The target is a GST C-terminal domain-containing protein from Oscillatoriales.

Target sequence: MISFYQRLQKIKEKPGLYIGYPSVSDLFIFLCGYRRACQDMGLTLSDEELQFHEFQPWLQKRFRLSTSASWAKIILLYSSDENHAFQMFFELLEEFLKSRSQIDKIGEKLEEKQIVQTSFS

Starting nanobody, numbered sequentially along the chain: QVQLQESGGGLVQAGGSLRLSCAGSGRTSYLSEMAWFRQAPGKEREFVSSINLASLTTVYRDSVKGRFTIARDNAANAVYLQMNSLKPEDTAVYYCAAKGFSPTYHYWGQGTQVTVSS

This is the structural model for those sequences.
Amino acid sequence: MISFYQRLQKIKEKPGLYIGYPSVSDLFIFLCGYRRACQDMGLTLSDEELQFHEFQPWLQKRFRLSTSASWAKIILLYSSDENHAFQMFFELLEEFLKSRSQIDKIGEKLEEKQIVQTSFS
Amino acid sequence: QVQLQESGGGLVQAGGSLRLSCAGSGRTSYLSEMAWFRQAPGKEREFVSSINLASLTTVYRDSVKGRFTIARDNAANAVYLQMNSLKPEDTAVYYCAAKGFSPTYHYWGQGTQVTVSS
């Protein structure tokens, strides 16, 4: 069974196989459908999926947005088309993953915030 | 979140062999490609070899082709570089690097010294 991030790598490499076209909007809908199917089957979220749920608020902070738009719509807004936004998602995902590692290792920020799994929405 | 650690460097006579290893720790599941670069004193860092972690497709700089082999060790969660027929011009600090989701090598090891004496 491959991990959530390994699945994203497979989609990135062969988007036609999984979502038909390299489209950030189609990727978002695919991931929403995948999550709903897992929830309906009673499957628990993996550590990677729990981490990825933090991508939405991280992206809103990065772009200083207070909108309720999904990360897919936010990325599309700053991109020339769906294909460019699809590529930008993976660039932003890389940035996000690097920032999570840095936050986890900065004790002063953790001490200052005292944040311990405050939200999953 | 990915950390890379090289090992296996050292001093070897020309014509000899060394095997470099690169172990990844942390969340390595999203890595797409690993590579070796090297940097000799006073020179720019240069590409040596790469391996795609899904397809196992390999690429080599021309000057090492036939002498060096990159491979993934699935059991050890590591990538290694087997270096045979070493020459003094192979002397450098060797760096392990990795790509995640971005096409840029964002993850780098600290480097391991390889010295080939004539």
């Amino acid at each position: 069974m491959i991990s959530f991030y390994q699945r994203l790598q497979k989609i990135k490499e062969k988007p036609g196989l999984y979502i038909g076209y390299p489209s950030v909007s189609d990727l978002f809908i695919f991931l929403c459908g995948y999550r709903r199917a897992c929830q309906d089957m009673g499957l628990t979220l993996s550590d990677e999926e729990l981490q990825f749920h933090e991508f939405q608020p991280w992206l809103q902070k990065r772009f200083r947005l207070s909108t309720s738009a999904s990360w897919a719509k936010i990325i599309l807004l700053y991109s020339s088309d769906e294909n460019h936004a699809f590529q930008m998602f993976f660039e932003l995902l890389e940035e996000f993953l690097k920032s999570r590692s840095q936050i986890d290792k900065i004790g002063e920020k953790l001490e200052e915030k005292q944040i311990v799994q405050t939200s999953f929405s | 979140q990915v950390q890379l650690q090289e090992s296996g460097g050292g001093l070897v006579q020309a014509g000899g062999s060394l095997r470099l290893s690169c172990a990844g720790s942390g969340r390595t599941s999203y890595l797409s490609e690993m590579a070796w670069f090297r940097q000799a004193p006073g020179k720019e860092r240069e590409f040596v070899s790469s391996i795609n972690l899904a397809s196992l497709t390999t690429v080599y700089r021309d000057s090492v082709k036939g002498r060096f082999t990159i491979a993934r060790d699935n059991a050890a969660n590591a990538v290694y570089l087997q270096m045979n027929s070493l020459k003094p011009e192979d002397t450098a600090v060797y760096y392990c690097a990795a790509k995640g989701f971005s096409p840029t090598y964002h993850y780098w090891g600290q480097g391991t010294q390889v010295t080939v004496s004539s």

The structures here were computed rather than measured, so every effect on binding is a prediction.

## Mutant 1: Y107E

Tyr107, in the binder's CDR3, lay against target Glu94 and hydrogen-bonded to it. With Y107E, predicted affinity fell sharply, and no reliable binding pose emerged. Glutamate probably both removed the ring's packing and put a negative charge beside an acidic residue.

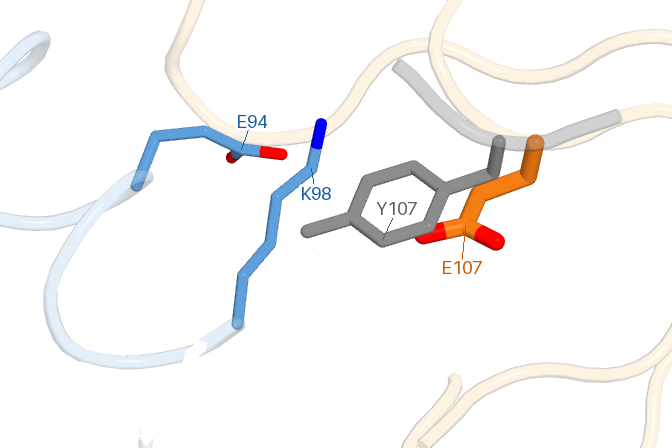
Y107E near target Glu94 and Lys98, with the old side chain in gray, the new one in orange and target residues in blue. Each close-up shows one of several predicted models, with close polar atoms joined by dashes; the text counts only contacts that most of the models share.

## Mutant 2: F101V

F101V replaced a CDR3 ring that nestled among target Tyr5, Leu8, Gln9, Phe90, Leu93 and Leu97, while its backbone hydrogen-bonded to Lys12 and Glu94. The mutant was expected to be a far weaker binder and could not be placed with confidence. Valine is likely too short to fill this largely hydrophobic pocket between helices.

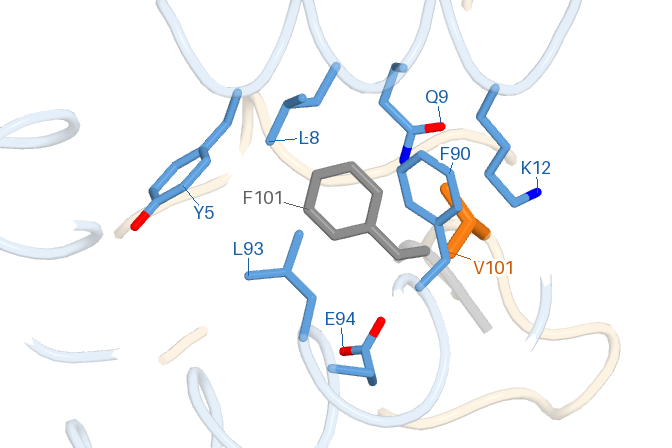
F101V overlaid on the parent pose, with target Tyr5, Leu8, Phe90 and Leu93.

## Mutant 3: G100A

G100A added a methyl group to CDR3 Gly100, whose backbone hydrogen-bonded to target Gln9. This was predicted to weaken binding. The pose became uncertain, but the loop may need the close approach or backbone angles that glycine allows.

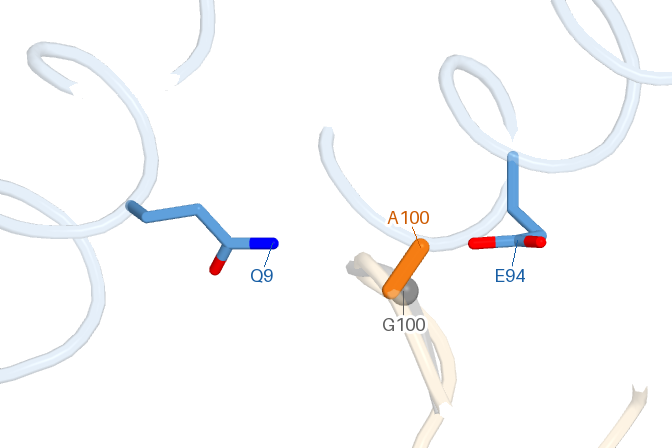
G100A beside target Gln9 and Glu94.

## Mutant 4: F101M

F101M exchanged the binder's ring in the hydrophobic pocket for a flexible, nonpolar chain. Predicted affinity dropped steeply, and the complex had no dependable model. Hydrophobicity alone was apparently not enough without phenylalanine's flat, rigid shape.

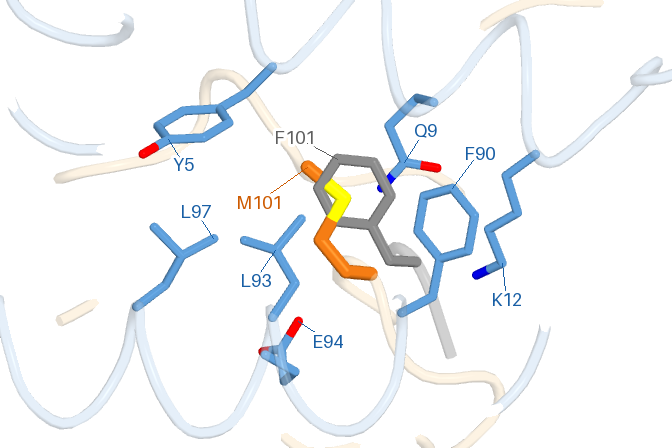
F101M among target Tyr5, Phe90, Leu93 and Leu97.

## Mutant 5: G100E

G100E placed an acidic side chain where the binder's backbone met target Gln9. The substitution was predicted to weaken binding greatly and left no clear pose. Any crowding caused by alanine would probably be worse with glutamate, and target Glu94 may have added repulsion.

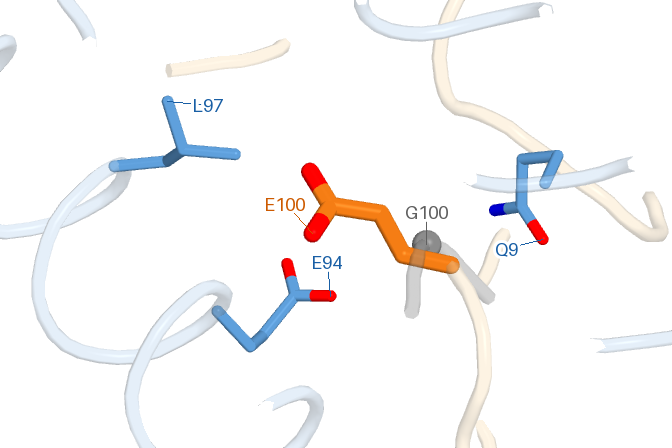
G100E overlaid on the parent pose, with target Gln9, Glu94 and Leu97.

## Mutant 6: A54N

Ala54 in the binder's CDR2 only grazed target Glu13. The A54N mutant was expected to be a stronger binder and became the parent sequence. Asn54 hydrogen-bonded to Glu13, so the gain plausibly came from an amide donating to a carboxylate, which a methyl group cannot do.

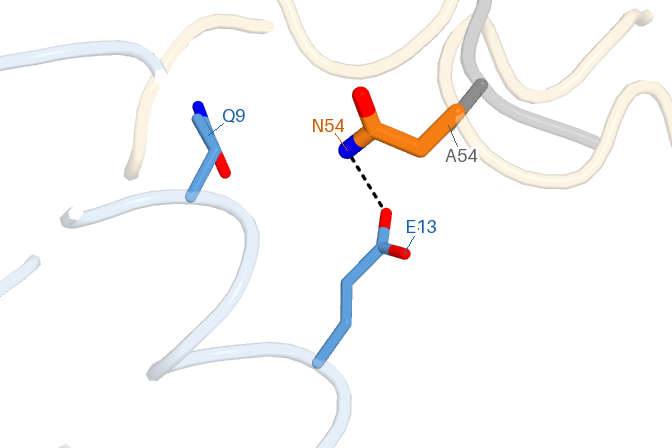
A54N near target Gln9 and Glu13.

## Mutant 7: S102R

CDR3 Ser102 hydrogen-bonded to target Glu91 and rested against Glu94, to which its backbone also bonded. S102R brought a large fall in predicted affinity, with no trustworthy pose. Although arginine complements the nearby acids in charge, it may be too bulky for this spot.

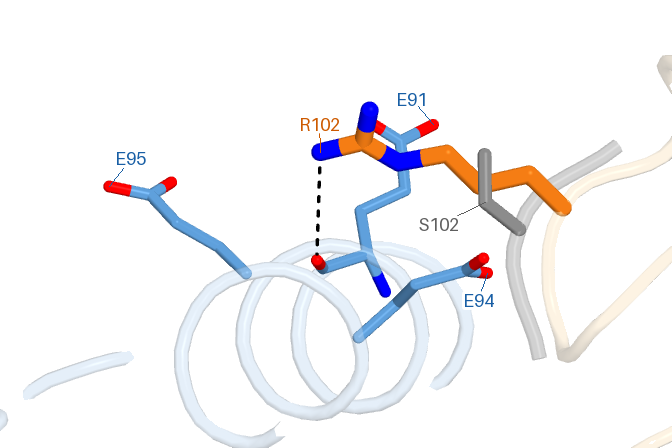
S102R near target Glu91, Glu94 and Glu95.

## Mutant 8: N52K

N52K altered CDR2 Asn52, another hydrogen-bond partner of target Glu13. Predicted affinity stayed about level, and the parent sequence was kept. Lys52 made no lasting contact with the target, suggesting that the original bond was dispensable, at least with Asn54 present.

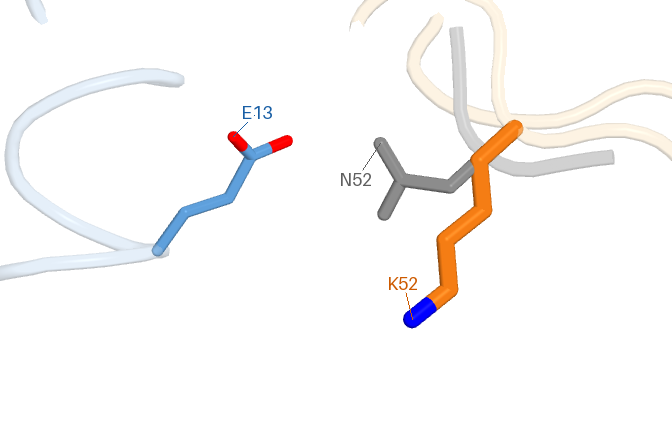
N52K beside target Glu13.

## Mutant 9: H106L

CDR3 His106 leaned on target Glu94 and Lys98. H106L was predicted to leave binding essentially unchanged and was not carried forward. Leucine touched only Glu94, so the contact with Lys98 probably contributed little.

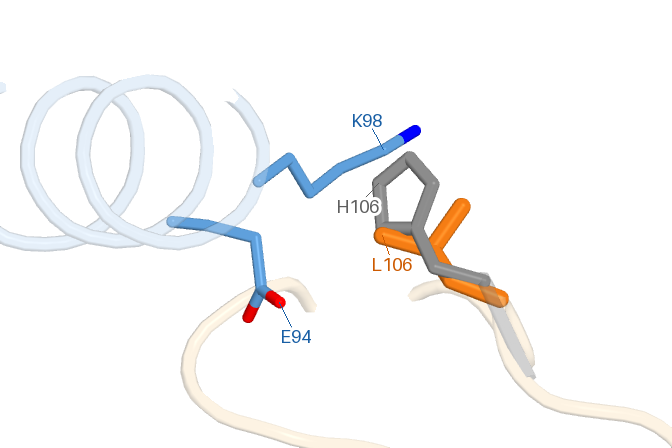
H106L beside target Glu94 and Lys98.

## Mutant 10: F101L

F101L put a branched aliphatic side chain in place of the binder's ring between target Tyr5, Phe90 and their neighbors. The result was expected to be a much weaker binder, and its placement was unresolved. Like valine and methionine, leucine presumably could not reproduce the ring's fit.

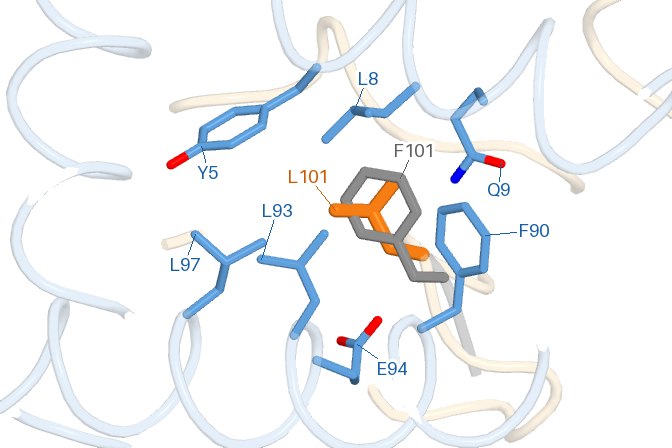
F101L overlaid on the parent pose, with target Tyr5, Leu8, Phe90 and Leu97.

## Mutant 11: S29G/S32I/S102V/Y107W

S29G/S32I/S102V/Y107W changed two binder loops. In CDR1, Ser29 hydrogen-bonded to target Glu48, and Ser32 brushed target Gln9 and Glu13. In CDR3, Ser102 bonded to target Glu91 and Glu94, and Tyr107 to Glu94. Predicted affinity fell a long way, and no convincing pose remained. Lost hydroxyl groups or added bulk could be responsible, but no one substitution can be singled out.

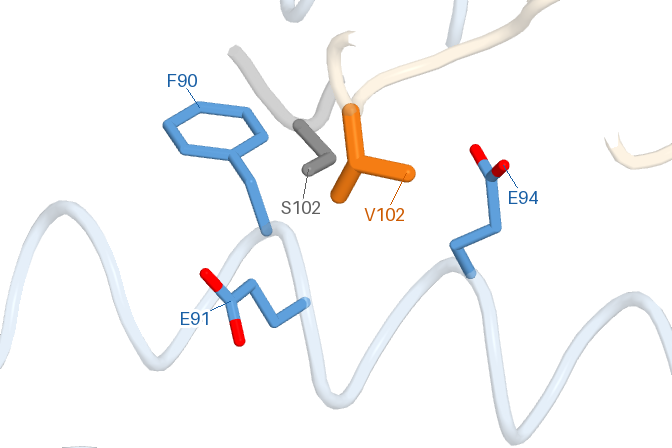
S102V near target Phe90, Glu91 and Glu94.

## Mutant 12: F101Y

F101Y added a hydroxyl to the binder's pocket-filling ring. It was predicted to weaken binding severely and gave no reliable pose. The pocket may lack either room or a polar partner for the hydroxyl, so aromatic character alone did not seem sufficient.

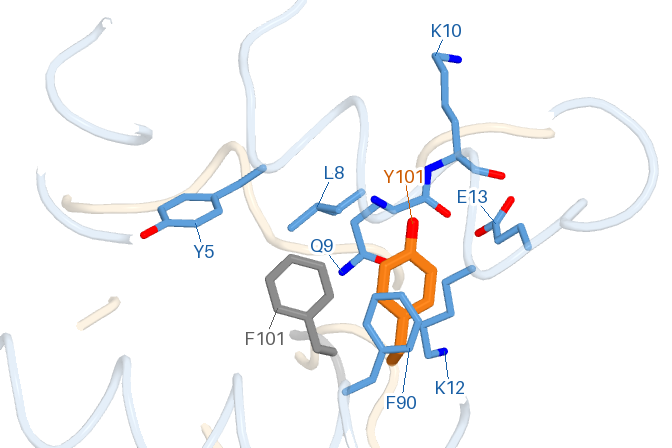
F101Y overlaid on the parent pose, with target Tyr5, Leu8, Gln9, Lys12 and Phe90.

## Mutant 13: R27L/N54G/P103S/H106A

R27L/N54G/P103S/H106A spanned all three CDRs. Binder Arg27 lay against target Tyr5 and formed a salt bridge with Glu48, while binder Asn54 hydrogen-bonded to target Glu13. In CDR3, Pro103 touched target Glu91, and His106 touched target Glu94 and Lys98. Predicted affinity rose, and this mutant became the parent sequence.

Leu27 kept the Tyr5 contact without the salt bridge, Gly54 had no stable contact, and Ala106 touched only Glu94. Ser103 hydrogen-bonded to Glu91 through both backbone and side chain. Serine offers an amide NH and a hydroxyl that proline lacks, which may have outweighed the lost contacts, though the substitutions were not tested separately.

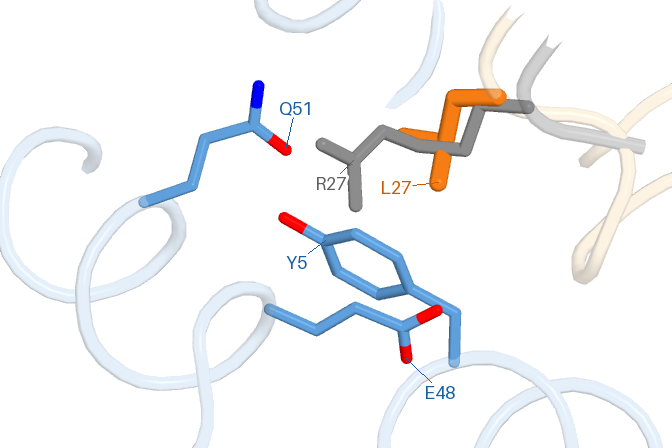
R27L near target Tyr5, Glu48 and Gln51.

## Mutant 14: S102D

S102D introduced a carboxylate where binder Ser102 still bonded to target Glu91 and Glu94. This mutant was expected to be a far weaker binder and had no well-defined pose. Repulsion from the glutamates is plausible, but since arginine also fared badly, the position may need a small, neutral residue.

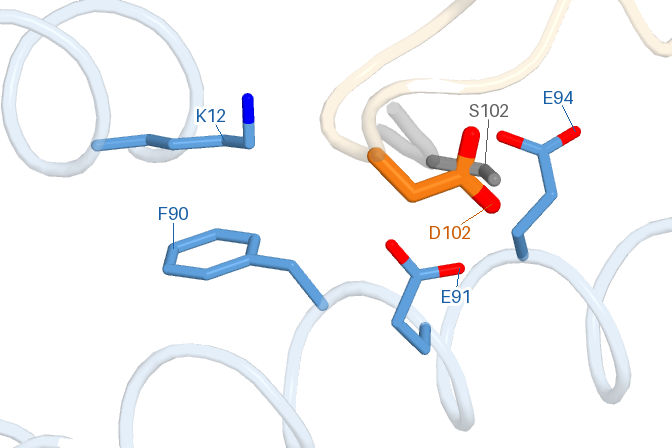
S102D overlaid on the parent pose, with target Lys12, Phe90, Glu91 and Glu94.

## Mutant 15: F101M

F101M was repeated in the current parent sequence, where binder Phe101 occupied the same pocket. Predicted affinity again fell sharply. This time a pose was obtained, in which Met101 touched most of the pocket and made backbone hydrogen bonds to target Lys12 and Glu94, but missed Leu8. Binder Ser102 and Ser103 also lost their hydrogen bonds to target Glu91, suggesting that the ring helps position the adjoining loop.

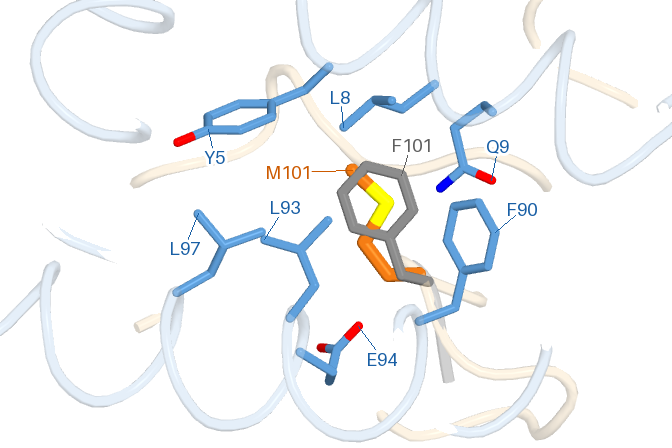
F101M among target Tyr5, Leu8, Phe90, Leu93 and Leu97.

## Mutant 16: Y30I

CDR1 Tyr30 sat against target Tyr5 and Leu97, with a backbone hydrogen bond to Gln9. Y30I was predicted to strengthen binding and was kept. Ile30 preserved all of those contacts. Elsewhere, binder Ser102 lost its hydrogen bonds to target Glu91 and Glu94, and binder Ala106 no longer touched Glu94. Isoleucine may suit this nonpolar patch, but the contacts do not explain the gain.

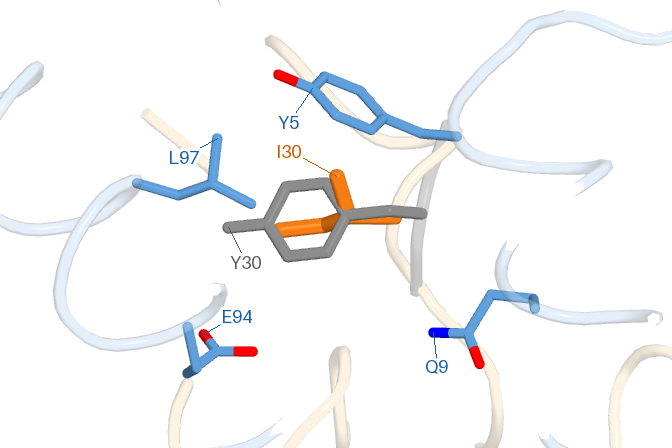
Y30I near target Tyr5, Gln9, Glu94 and Leu97.

## The resulting design

The best design overall was mutant 16, which carried R27L/Y30I/A54G/P103S/H106A relative to the starting nanobody. It was expected to be a far stronger binder than the start, and its interface was modeled with confidence.

Final sequence: QVQLQESGGGLVQAGGSLRLSCAGSGLTSILSEMAWFRQAPGKEREFVSSINLGSLTTVYRDSVKGRFTIARDNAANAVYLQMNSLKPEDTAVYYCAAKGFSSTYAYWGQGTQVTVSS

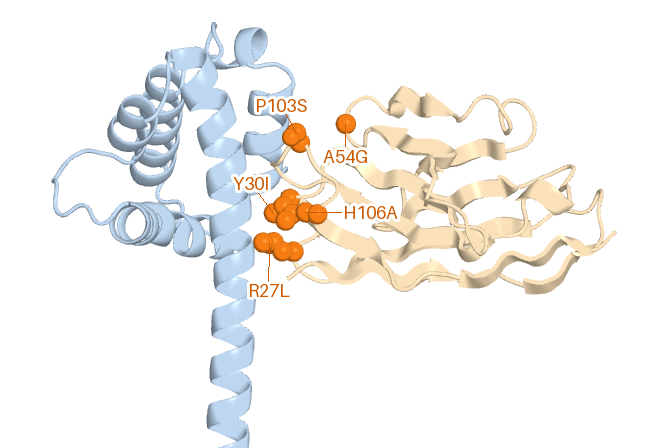
The final complex, with the target in pale blue, the binder in pale orange and side chains that differ from the start as orange spheres.

## What this target wants from a binder

Above all, the predictions favored phenylalanine at binder position 101, in the pocket formed by target Tyr5, Leu8, Gln9, Phe90, Leu93 and Leu97. Around it, they favored glycine at 100 next to target Gln9, a small, neutral serine at 102, and tyrosine at 107 against target Glu94. In CDR1, isoleucine was preferred to tyrosine at 30.

The best design also had leucine at 27 against target Tyr5, and serines at 29 and 103 bonding to target Glu48 and Glu91, although their individual contributions were not isolated. Binder positions 52, 54 and 106 appeared more tolerant of change.

The predictions argued against replacing Phe101 even conservatively, adding a side chain at 100, placing either charge at 102, or bringing acidic residues close to target Glu91 and Glu94.